# Fitting a minibinder to ammodytoxin C

How does a small protein grip a surface that mixes greasy side chains, exposed backbone and positive charges? It has to cover the nonpolar patches while giving any polar group it buries a partner in place of water. That is the problem posed by basic phospholipase A2 ammodytoxin C, from the venom of Vipera ammodytes ammodytes.

Target sequence: SLLEFGMMILGETGKNPLTSYSFYGCYCGVGGKGTPKDATDRCCFVHDCCYGNLPDCSPKTDRYKYHRENGAIVCGKGTSCENRICECDRAAAICFRKNLKTYNYIYRNYPDILCKEESEKC

Starting minibinder, 68 residues: KKLTPRALDIAVDIVRIFFPLDDDDDDEEEEEFEWVLNRLVSILEADPDVDFDDDEQVELRTADILFN

Modelled complex:
């Protein structure tokens, strides 16, 4: 579920997922449109695409189980949808952690109107 | 449109999960809580499709705004 994703982001990055990622760039949070602003925004773009590969699943509400082994996220057993949703979220959390070095605070509250370019295809 | 008091309570409860109240709150953390909540409320109040009297719709749209 989206709440599990938020908690996964917190555990992986140590950052508050709401202030750091809910309104970041053009793809993090509500409504993806335009060109991703940077590597962190591209994490969100890919995550949006990942959910798009799961049209018969409910990633916003379907809960999954995961645990950590030596800090690494390990998705647990669930339904096919739950497993695939967990893997989408895992990839994004890892991507956020990898790209903290270029995270740009200017983008963390990015106005939707500035995302006017043609949407990038998955 | 304005959120009903109930819809606002739902939105606050969700945001508060990531801003727990404790004795160590500082002004910067409270400012960030307010900033996030105000942005969320603004988006919710601009949404023509959300029924503010339907708790589930408010919960789902709030999570969608924050995490999608």
């Amino acid at each position: 579920s989206l709440l599990e994703f938020g908690m996964m982001i917190l555990g992986e990055t140590g950052k508050n997922p709401l202030t750091s990622y809910s309104f970041y760039g053009c793809y993090c949070g509500v409504g993806g449109k335009g060109t991703p602003k940077d590597a962190t925004d591209r994490c969100c773009f890919v995550h949006d695409c990942c959910y798009g590969n799961l049209p018969d699943c409910s990633p916003k509400t379907d809960r999954y189980k995961y645990h950590r082994e030596n800090g690494a996220i390990v998705c647990g057993k669930g339904t096919s949808c739950e497993n695939r949703i967990c893997e989408c979220d895992r990839a994004a959390a890892i991507c956020f952690r990898k790209n903290l070095k270029t995270y740009n605070y200017i983008y963390r509250n990015y106005p939707d109107i500035l995302c006017k370019e043609e949407s990038e295809k998955c | 449109k304005k959120l009903t008091p109930r819809a606002l309570d739902i939105a606050v409860d969700i945001v508060r999960i990531f801003f727990p109240l404790d004795d160590d709150d500082d002004d910067e953390e409270e400012e960030e809580f307010e900033w996030v909540l105000n942005r969320l409320v603004s988006i919710l109040e601009a949404d023509p499709d959300v029924d503010f009297d339907d708790d589930e719709q408010v919960e789902l749209r709030t999570a969608d705004i924050l995490f999608n």

All structures and binding changes here are computed predictions, not measurements. Each variant is made from the current lead, initially the starting design, and edits always refer to binder residues.

## The first two helices

Problem: A variant combines I17->K, W35->R, D64->E and N68->Q. Binder W35 rests on target T19, F23 and N109, D64 forms a salt bridge with target K60, and I17 and N68 only graze the surface. Do these edits give better predicted affinity than the current lead has?

Solution: No, predicted affinity is about equal, and the lead stays. Binder E64 keeps the salt bridge, Q68 hydrogen-bonds to target K60, and K17 finds no steady partner. R35 hydrogen-bonds to target N109 and the T19 backbone but sits near positive R108. Repulsion and some lost packing may offset the new bonds.

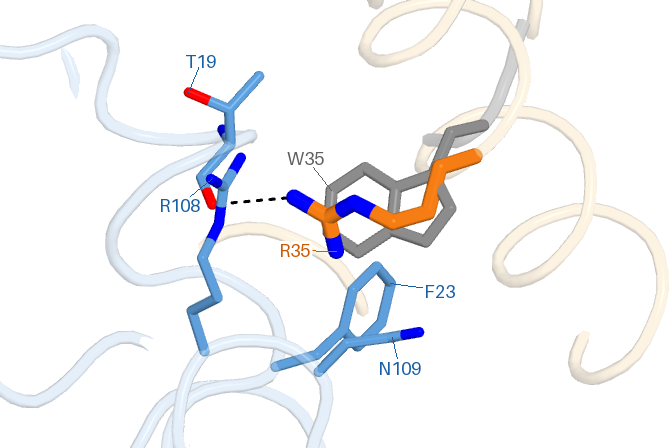
W35->R beside target T19, F23, R108 and N109, with the old side chain gray, the new one orange and target residues blue. The close-ups each come from a single predicted structure, whose polar contacts are dashed; the discussion ignores those that don't recur across predictions.

Problem: Take V15->K, E32->Y, R39->S and L40->F. Binder V15 touches target L18, E32 pairs with target R108, R39 hydrogen-bonds to target N109 and the Y110 backbone, and L40 brushes target F23. In which direction, if any, does predicted binding move?

Solution: Steeply downward: predicted binding deteriorates, and the binder cannot be placed reliably. Removing polar partners while putting a charge against leucine is plausibly costly, but no single edit can be blamed.

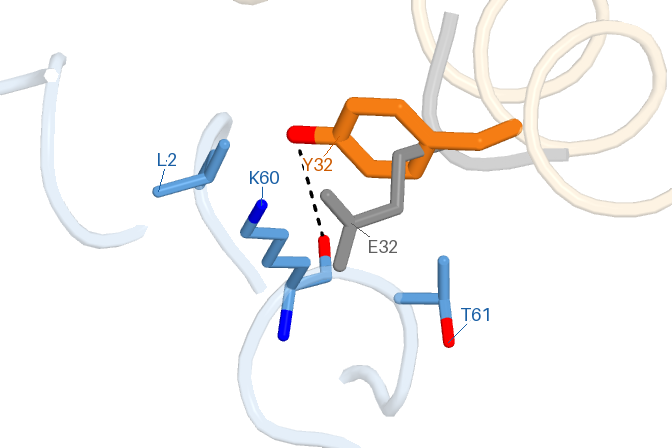
E32->Y with target L2, K60 and T61, the old binder laid onto the new pose.

## Around target L18 and F23

Problem: Binder L66 lies against target L18, S22 and F23, and its backbone hydrogen-bonds to S22. Can L66->F be regarded as beneficial for modelled engagement?

Solution: No, it is predicted to be inconsequential, so leucine stays. F66 keeps the same partners, suggesting that this design has room for a ring.

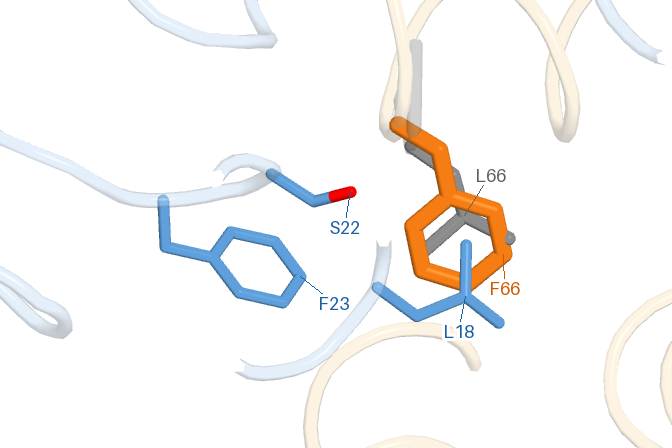
L66->F beside target L18, S22 and F23.

Problem: Binder V36, in the second helix, sits on target L18 and T19. How does V36->Y look for binding?

Solution: Poor; predicted binding deteriorates. Y36 reaches the same residues, but the binder shifts. Despite new contacts elsewhere, its V15 leaves target L18 and its E32 loses the salt bridge to target R108. Tyrosine is probably too bulky for the original fit.

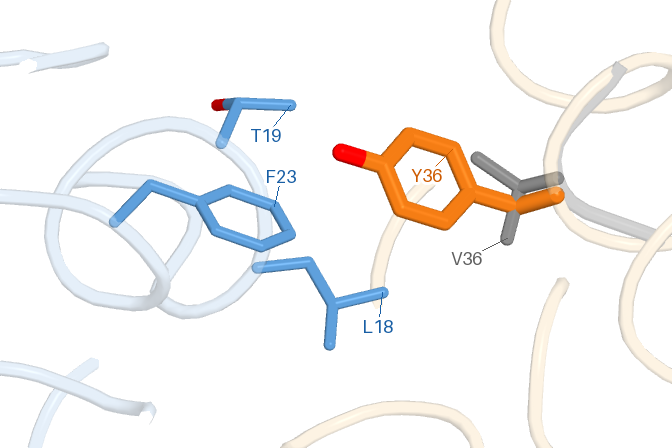
V36->Y with target L18, T19 and F23, the old binder laid onto the new pose.

## The tail and the second helix

Problem: In the binder's tail, F67 touches target L2, G6 and L18. Relative to the current lead, would F67->M be expected to raise or lower binding?

Solution: Raise it, most likely, and this variant becomes the current lead. M67 keeps target L2 and exchanges the other partners for S1, F5, Y51, P59 and K60. A flexible, unbranched side chain apparently reaches a patch that the rigid ring does not.

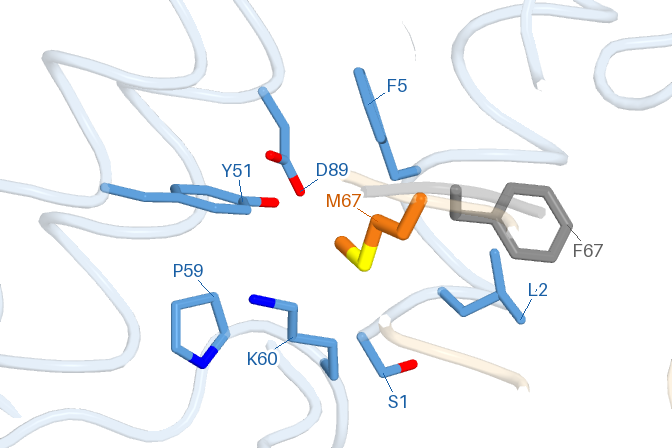
F67->M among target S1, L2, F5, Y51, P59 and K60.

Problem: Binder W35 now covers target T19, F23, R108 and N109. Does W35->M give better predicted affinity than the current lead has?

Solution: No, predicted affinity is probably poorer, and tryptophan stays. M35 retains only target T19 and N109. The reduced coverage may cost something in this setting, though the effect is uncertain.

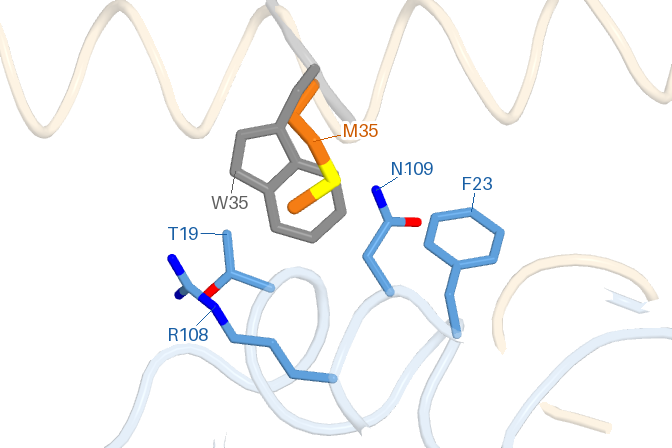
W35->M beside target T19, F23, R108 and N109.

Problem: The binder's terminal N68 makes a backbone-to-backbone hydrogen bond with target G29. For N68->Y, what is the direction of any predicted change in binding?

Solution: Slightly upward: predicted binding improves, and Y68 joins M67 in the current lead. It lies against target F5, G29 and Y51, while its backbone bonds to those of target G29 and V30. The added nonpolar contact may explain the small gain.

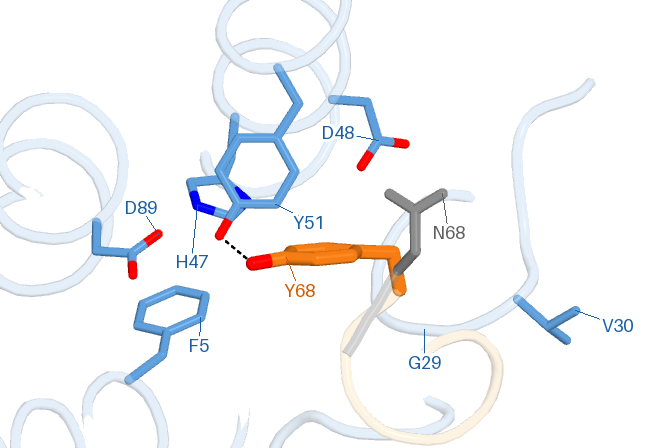
N68->Y among target F5, G29, V30, H47, D48 and Y51.

## The connecting loop and the anchoring side chains

Problem: Binder D23, in the loop after the first helix, has no lasting contact with the target. Can D23->E be regarded as beneficial for modelled engagement?

Solution: No, the prediction finds it inconsequential, and it is not kept. E23 also lacks a partner, so the same charge on a longer side chain presumably changes little.

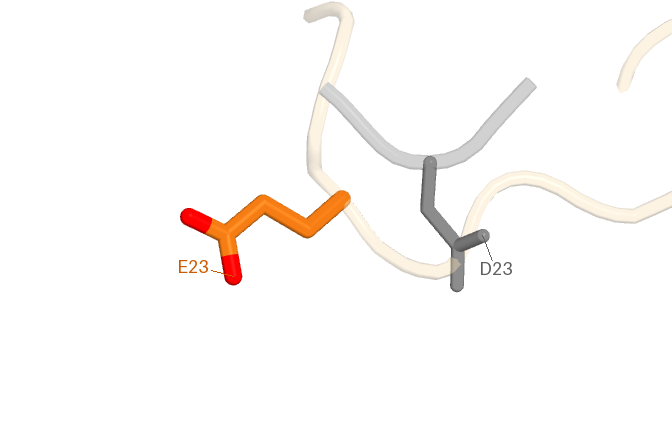
D23->E, with no target residue close enough to draw.

Problem: Consider W35->M, D64->E, M67->L and Y68->N. Binder W35 covers the patch around target F23, D64 pairs with target K60, and M67 and Y68 both touch target F5 and Y51. How does this combination look for binding?

Solution: Poor; predicted binding falls. E64 preserves the salt bridge, but M35 touches only target N109, L67 turns to target L2 and L18, and N68 keeps just the backbone bond to target G29. Leaving target F5 and Y51 is a plausible cost, although the edits cannot be separated here.

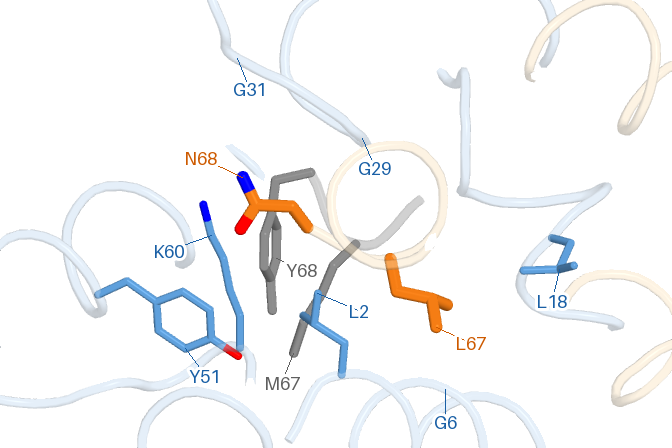
Y68->N and M67->L among target L2, G6, L18, G29, Y51 and K60.

Problem: Binder L21 is another loop residue without a steady target partner. Would L21->E be expected to raise or lower binding?

Solution: Neither; predicted binding is essentially unchanged, and the lead stays. E21 makes no lasting contact either. Even against a basic target, an extra negative charge seems to offer little when it has no partner.

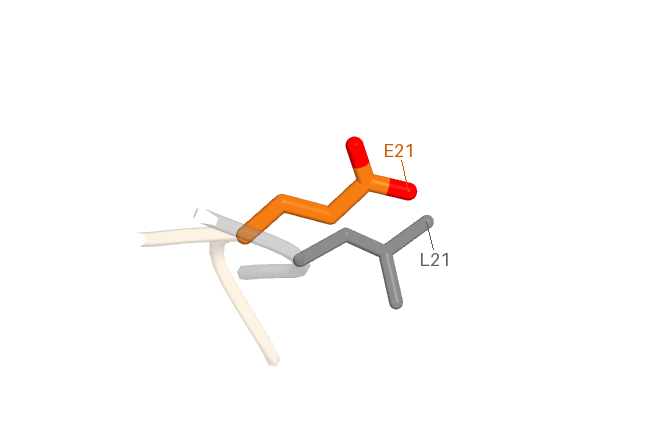
L21->E, with no target residue near enough to show.

Problem: A variant carries R6->K, A63->E, M67->F and Y68->N. Binder R6 has no steady contact, A63 touches target L2 and K60, and the tail pair meets target F5 and Y51. Does it have better predicted affinity than the current lead?

Solution: No, predicted affinity is slightly poorer. K6 remains unengaged, E63 and N68 only skim the surface, and F67 settles on target L2, G6, P17 and L18. Restoring the original tail may contribute, as may the charge at position 63.

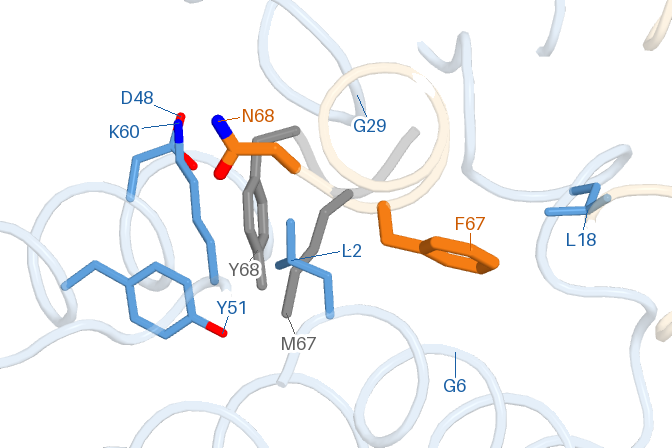
Y68->N and M67->F among target L2, G6, L18, G29, Y51 and K60.

## The surface from target L18 to F23

Problem: Binder W35 still spans target T19, F23, R108 and N109. With Y68 now in the current lead, which way, if any, does W35->M alone move predicted binding?

Solution: There is no clear predicted change, and the edit is not kept. M35 touches only target N109, so the broad tryptophan ring appears dispensable in this design.

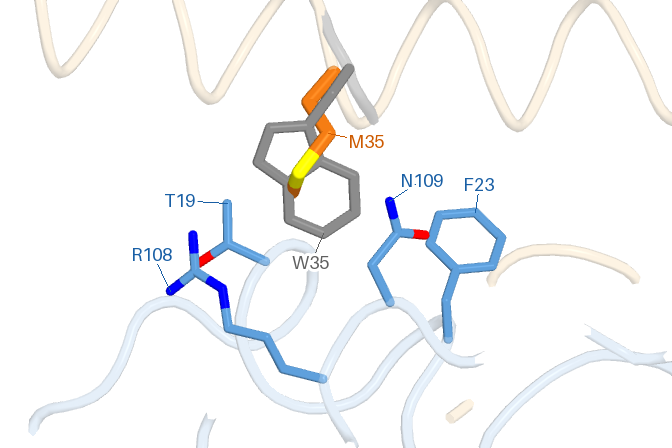
W35->M with target T19, F23, R108 and N109.

Problem: Binder L66 now nestles against target L2, L18 and F23, with its backbone bonded to target S22. Can L66->F be regarded as beneficial for modelled engagement alongside M67 and Y68?

Solution: No, it is predicted to be severely detrimental, and no dependable binding arrangement emerges. The starting design tolerates this same edit and differs only at positions 67 and 68. The revised tail may leave less room for a ring next door.

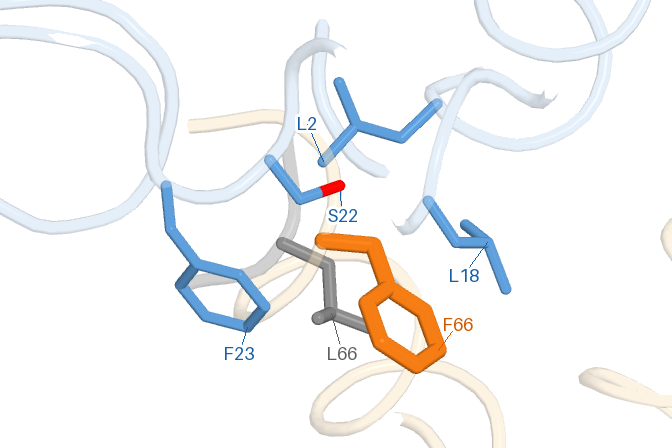
L66->F beside target L2, L18, S22 and F23.

Problem: Stay with binder L66 and its target neighbours L2, L18 and F23. How does L66->Y look for binding?

Solution: Very poor; predicted binding drops sharply, and the binder's placement is again uncertain. Similar results with and without a hydroxyl suggest that aromatic bulk is the difficulty beside this tail.

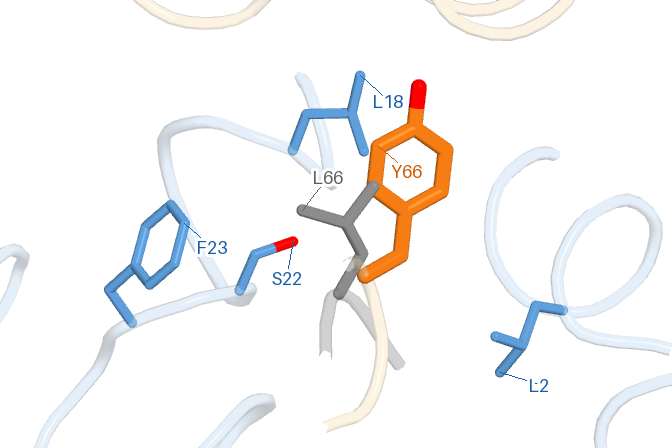
L66->Y beside target L2, L18, S22 and F23.

Problem: Binder F19, just past the first helix, leans on target L18 and T19. Would F19->I be expected to raise or lower binding?

Solution: Lower it greatly, according to the prediction, with no trustworthy pose to inspect. Both side chains are nonpolar, so shape probably matters: isoleucine is shorter and branches close to the backbone.

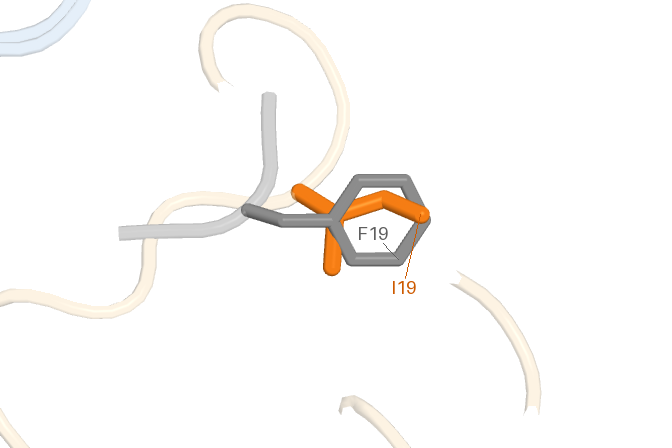
F19->I, the old binder laid onto the new pose, with no target residue close enough to draw.

## Around target F5 and Y51

Problem: Binder M67 contacts target S1, L2, F5, Y51 and K60. Does M67->F, with Y68 retained, give better predicted affinity than the current lead has?

Solution: No, predicted affinity is far poorer. F67 returns to target L2, G6 and L18, and binder E32 loses its salt bridge to target R108. The loss exceeds that of the earlier variant restoring both F67 and N68, hinting that F67 and Y68 fit badly together.

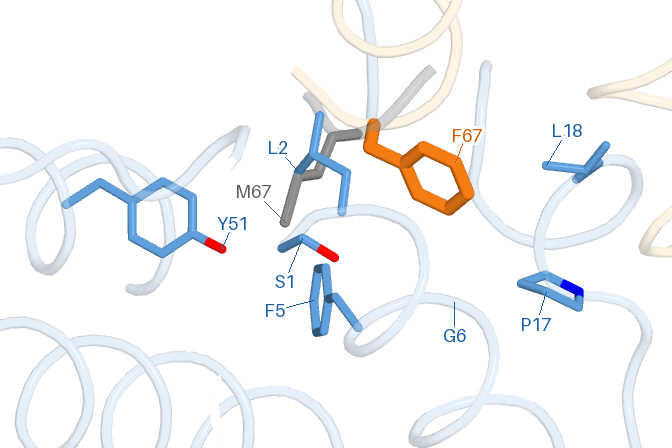
M67->F among target S1, L2, F5, G6, P17, L18 and Y51.

Problem: Now combine I17->Q, W35->F, M67->F and Y68->N. Binder I17 touches target L3, W35 covers the patch around target F23, and the tail pair meets target F5 and Y51. What is the direction of any predicted change?

Solution: Far downward: predicted binding deteriorates, leaving no reliable contacts to interpret. The same tail appears in a variant that fares only slightly worse than the lead, so the edits at 17 and 35 may share responsibility.

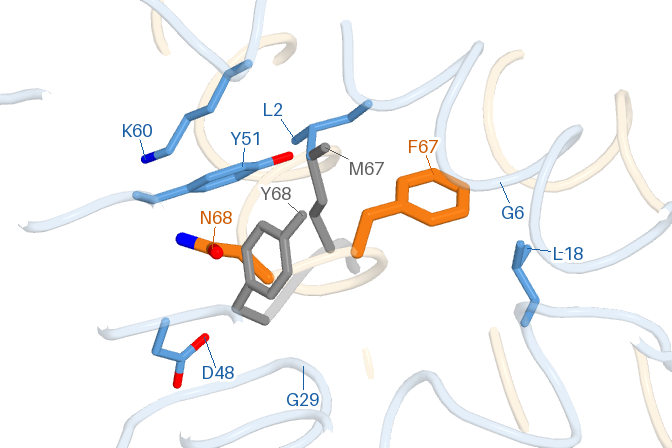
Y68->N and M67->F with target L2, G6, L18, G29, D48, Y51 and K60.

Problem: Binder Y68 lies against target F5, G29 and Y51, with backbone bonds to G29 and V30. Can Y68->I be regarded as beneficial for modelled engagement?

Solution: No, it is predicted to be inconsequential, and tyrosine stays. I68 keeps the backbone bond to target G29 and settles among target F5, I9, P17, Y21, S22 and F96. Nonpolar bulk seems to count for more here than a ring or hydroxyl.

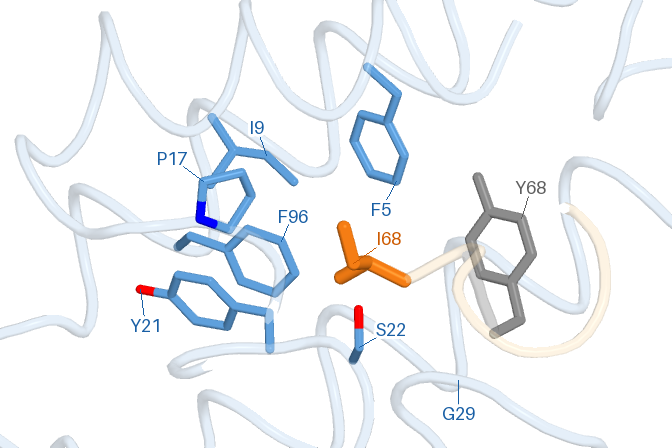
Y68->I among target F5, I9, P17, Y21, S22, G29 and F96.

## The rim and the outer surface

Problem: Take K1->R, D25->M, E31->R and W35->M. Binder K1, D25 and E31 have no steady target contacts, while W35 touches target T19, F23, R108 and N109. How does this variant look for binding?

Solution: Promising: predicted binding improves, and all four edits enter the current lead. M35 touches only target N109, and the other three remain unengaged. W35->M alone is neutral in the same background, so the gain seems to need at least one of the other edits. The contacts do not explain why.

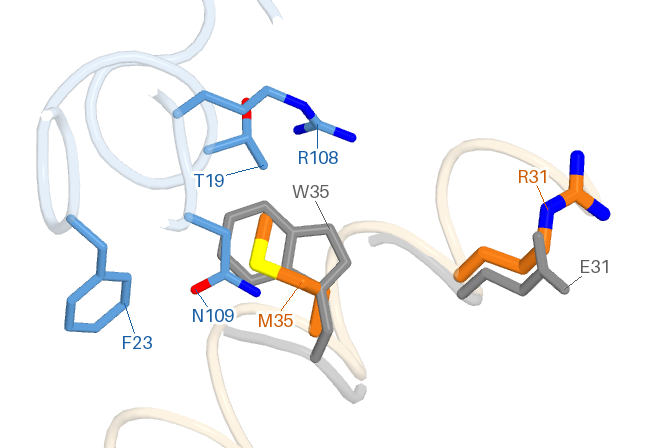
W35->M and E31->R with target T19, F23, R108 and N109.

## The whole interface

The best design overall carries K1->R, D25->M, E31->R, W35->M, F67->M and N68->Y. Its predicted binding is far better than that of the starting design, with moderate confidence in the modelled interface.

Final sequence: RKLTPRALDIAVDIVRIFFPLDDDMDDEEEREFEMVLNRLVSILEADPDVDFDDDEQVELRTADILMY

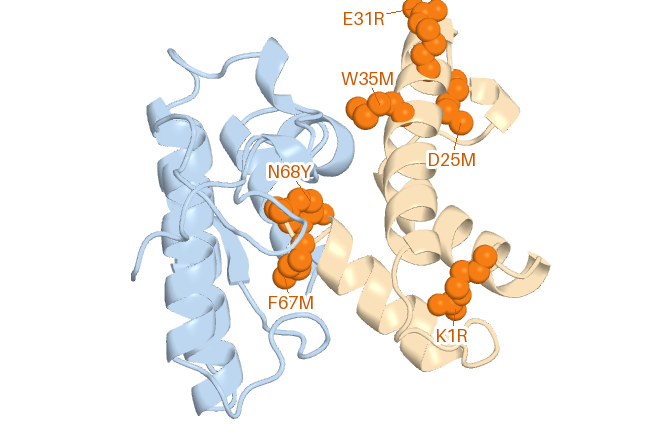
The whole final complex, with the target pale blue, the binder pale orange and side chains that differ from the start as orange spheres.

What, then, does this target want? The predictions favor a tail with flexible methionine at binder position 67, reaching target L2, F5 and Y51, and a sizeable hydrophobic residue, tyrosine or isoleucine, at 68. In the final complex, Y68 lies among target L2, F5, G6, I9, P17, L18 and Y21. Binder I65, L66 and Y68 use their backbones to hydrogen-bond with target V30, S22 and G29 respectively, while either acidic residue at 64 can pair with target K60.

Around target L18 and T19, the predictions favor aromatic F19 and compact V36 on the binder. Binder F18 and R39 also carry contacts, though neither is tested alone, and position 35 accepts tryptophan or methionine once the tail is revised.

The predictions argue against tyrosine at 36, isoleucine at 19, phenylalanine at 67, and an aromatic ring at 66 beside M67 and Y68. They also favor rechecking a tolerated edit whenever its neighbours change.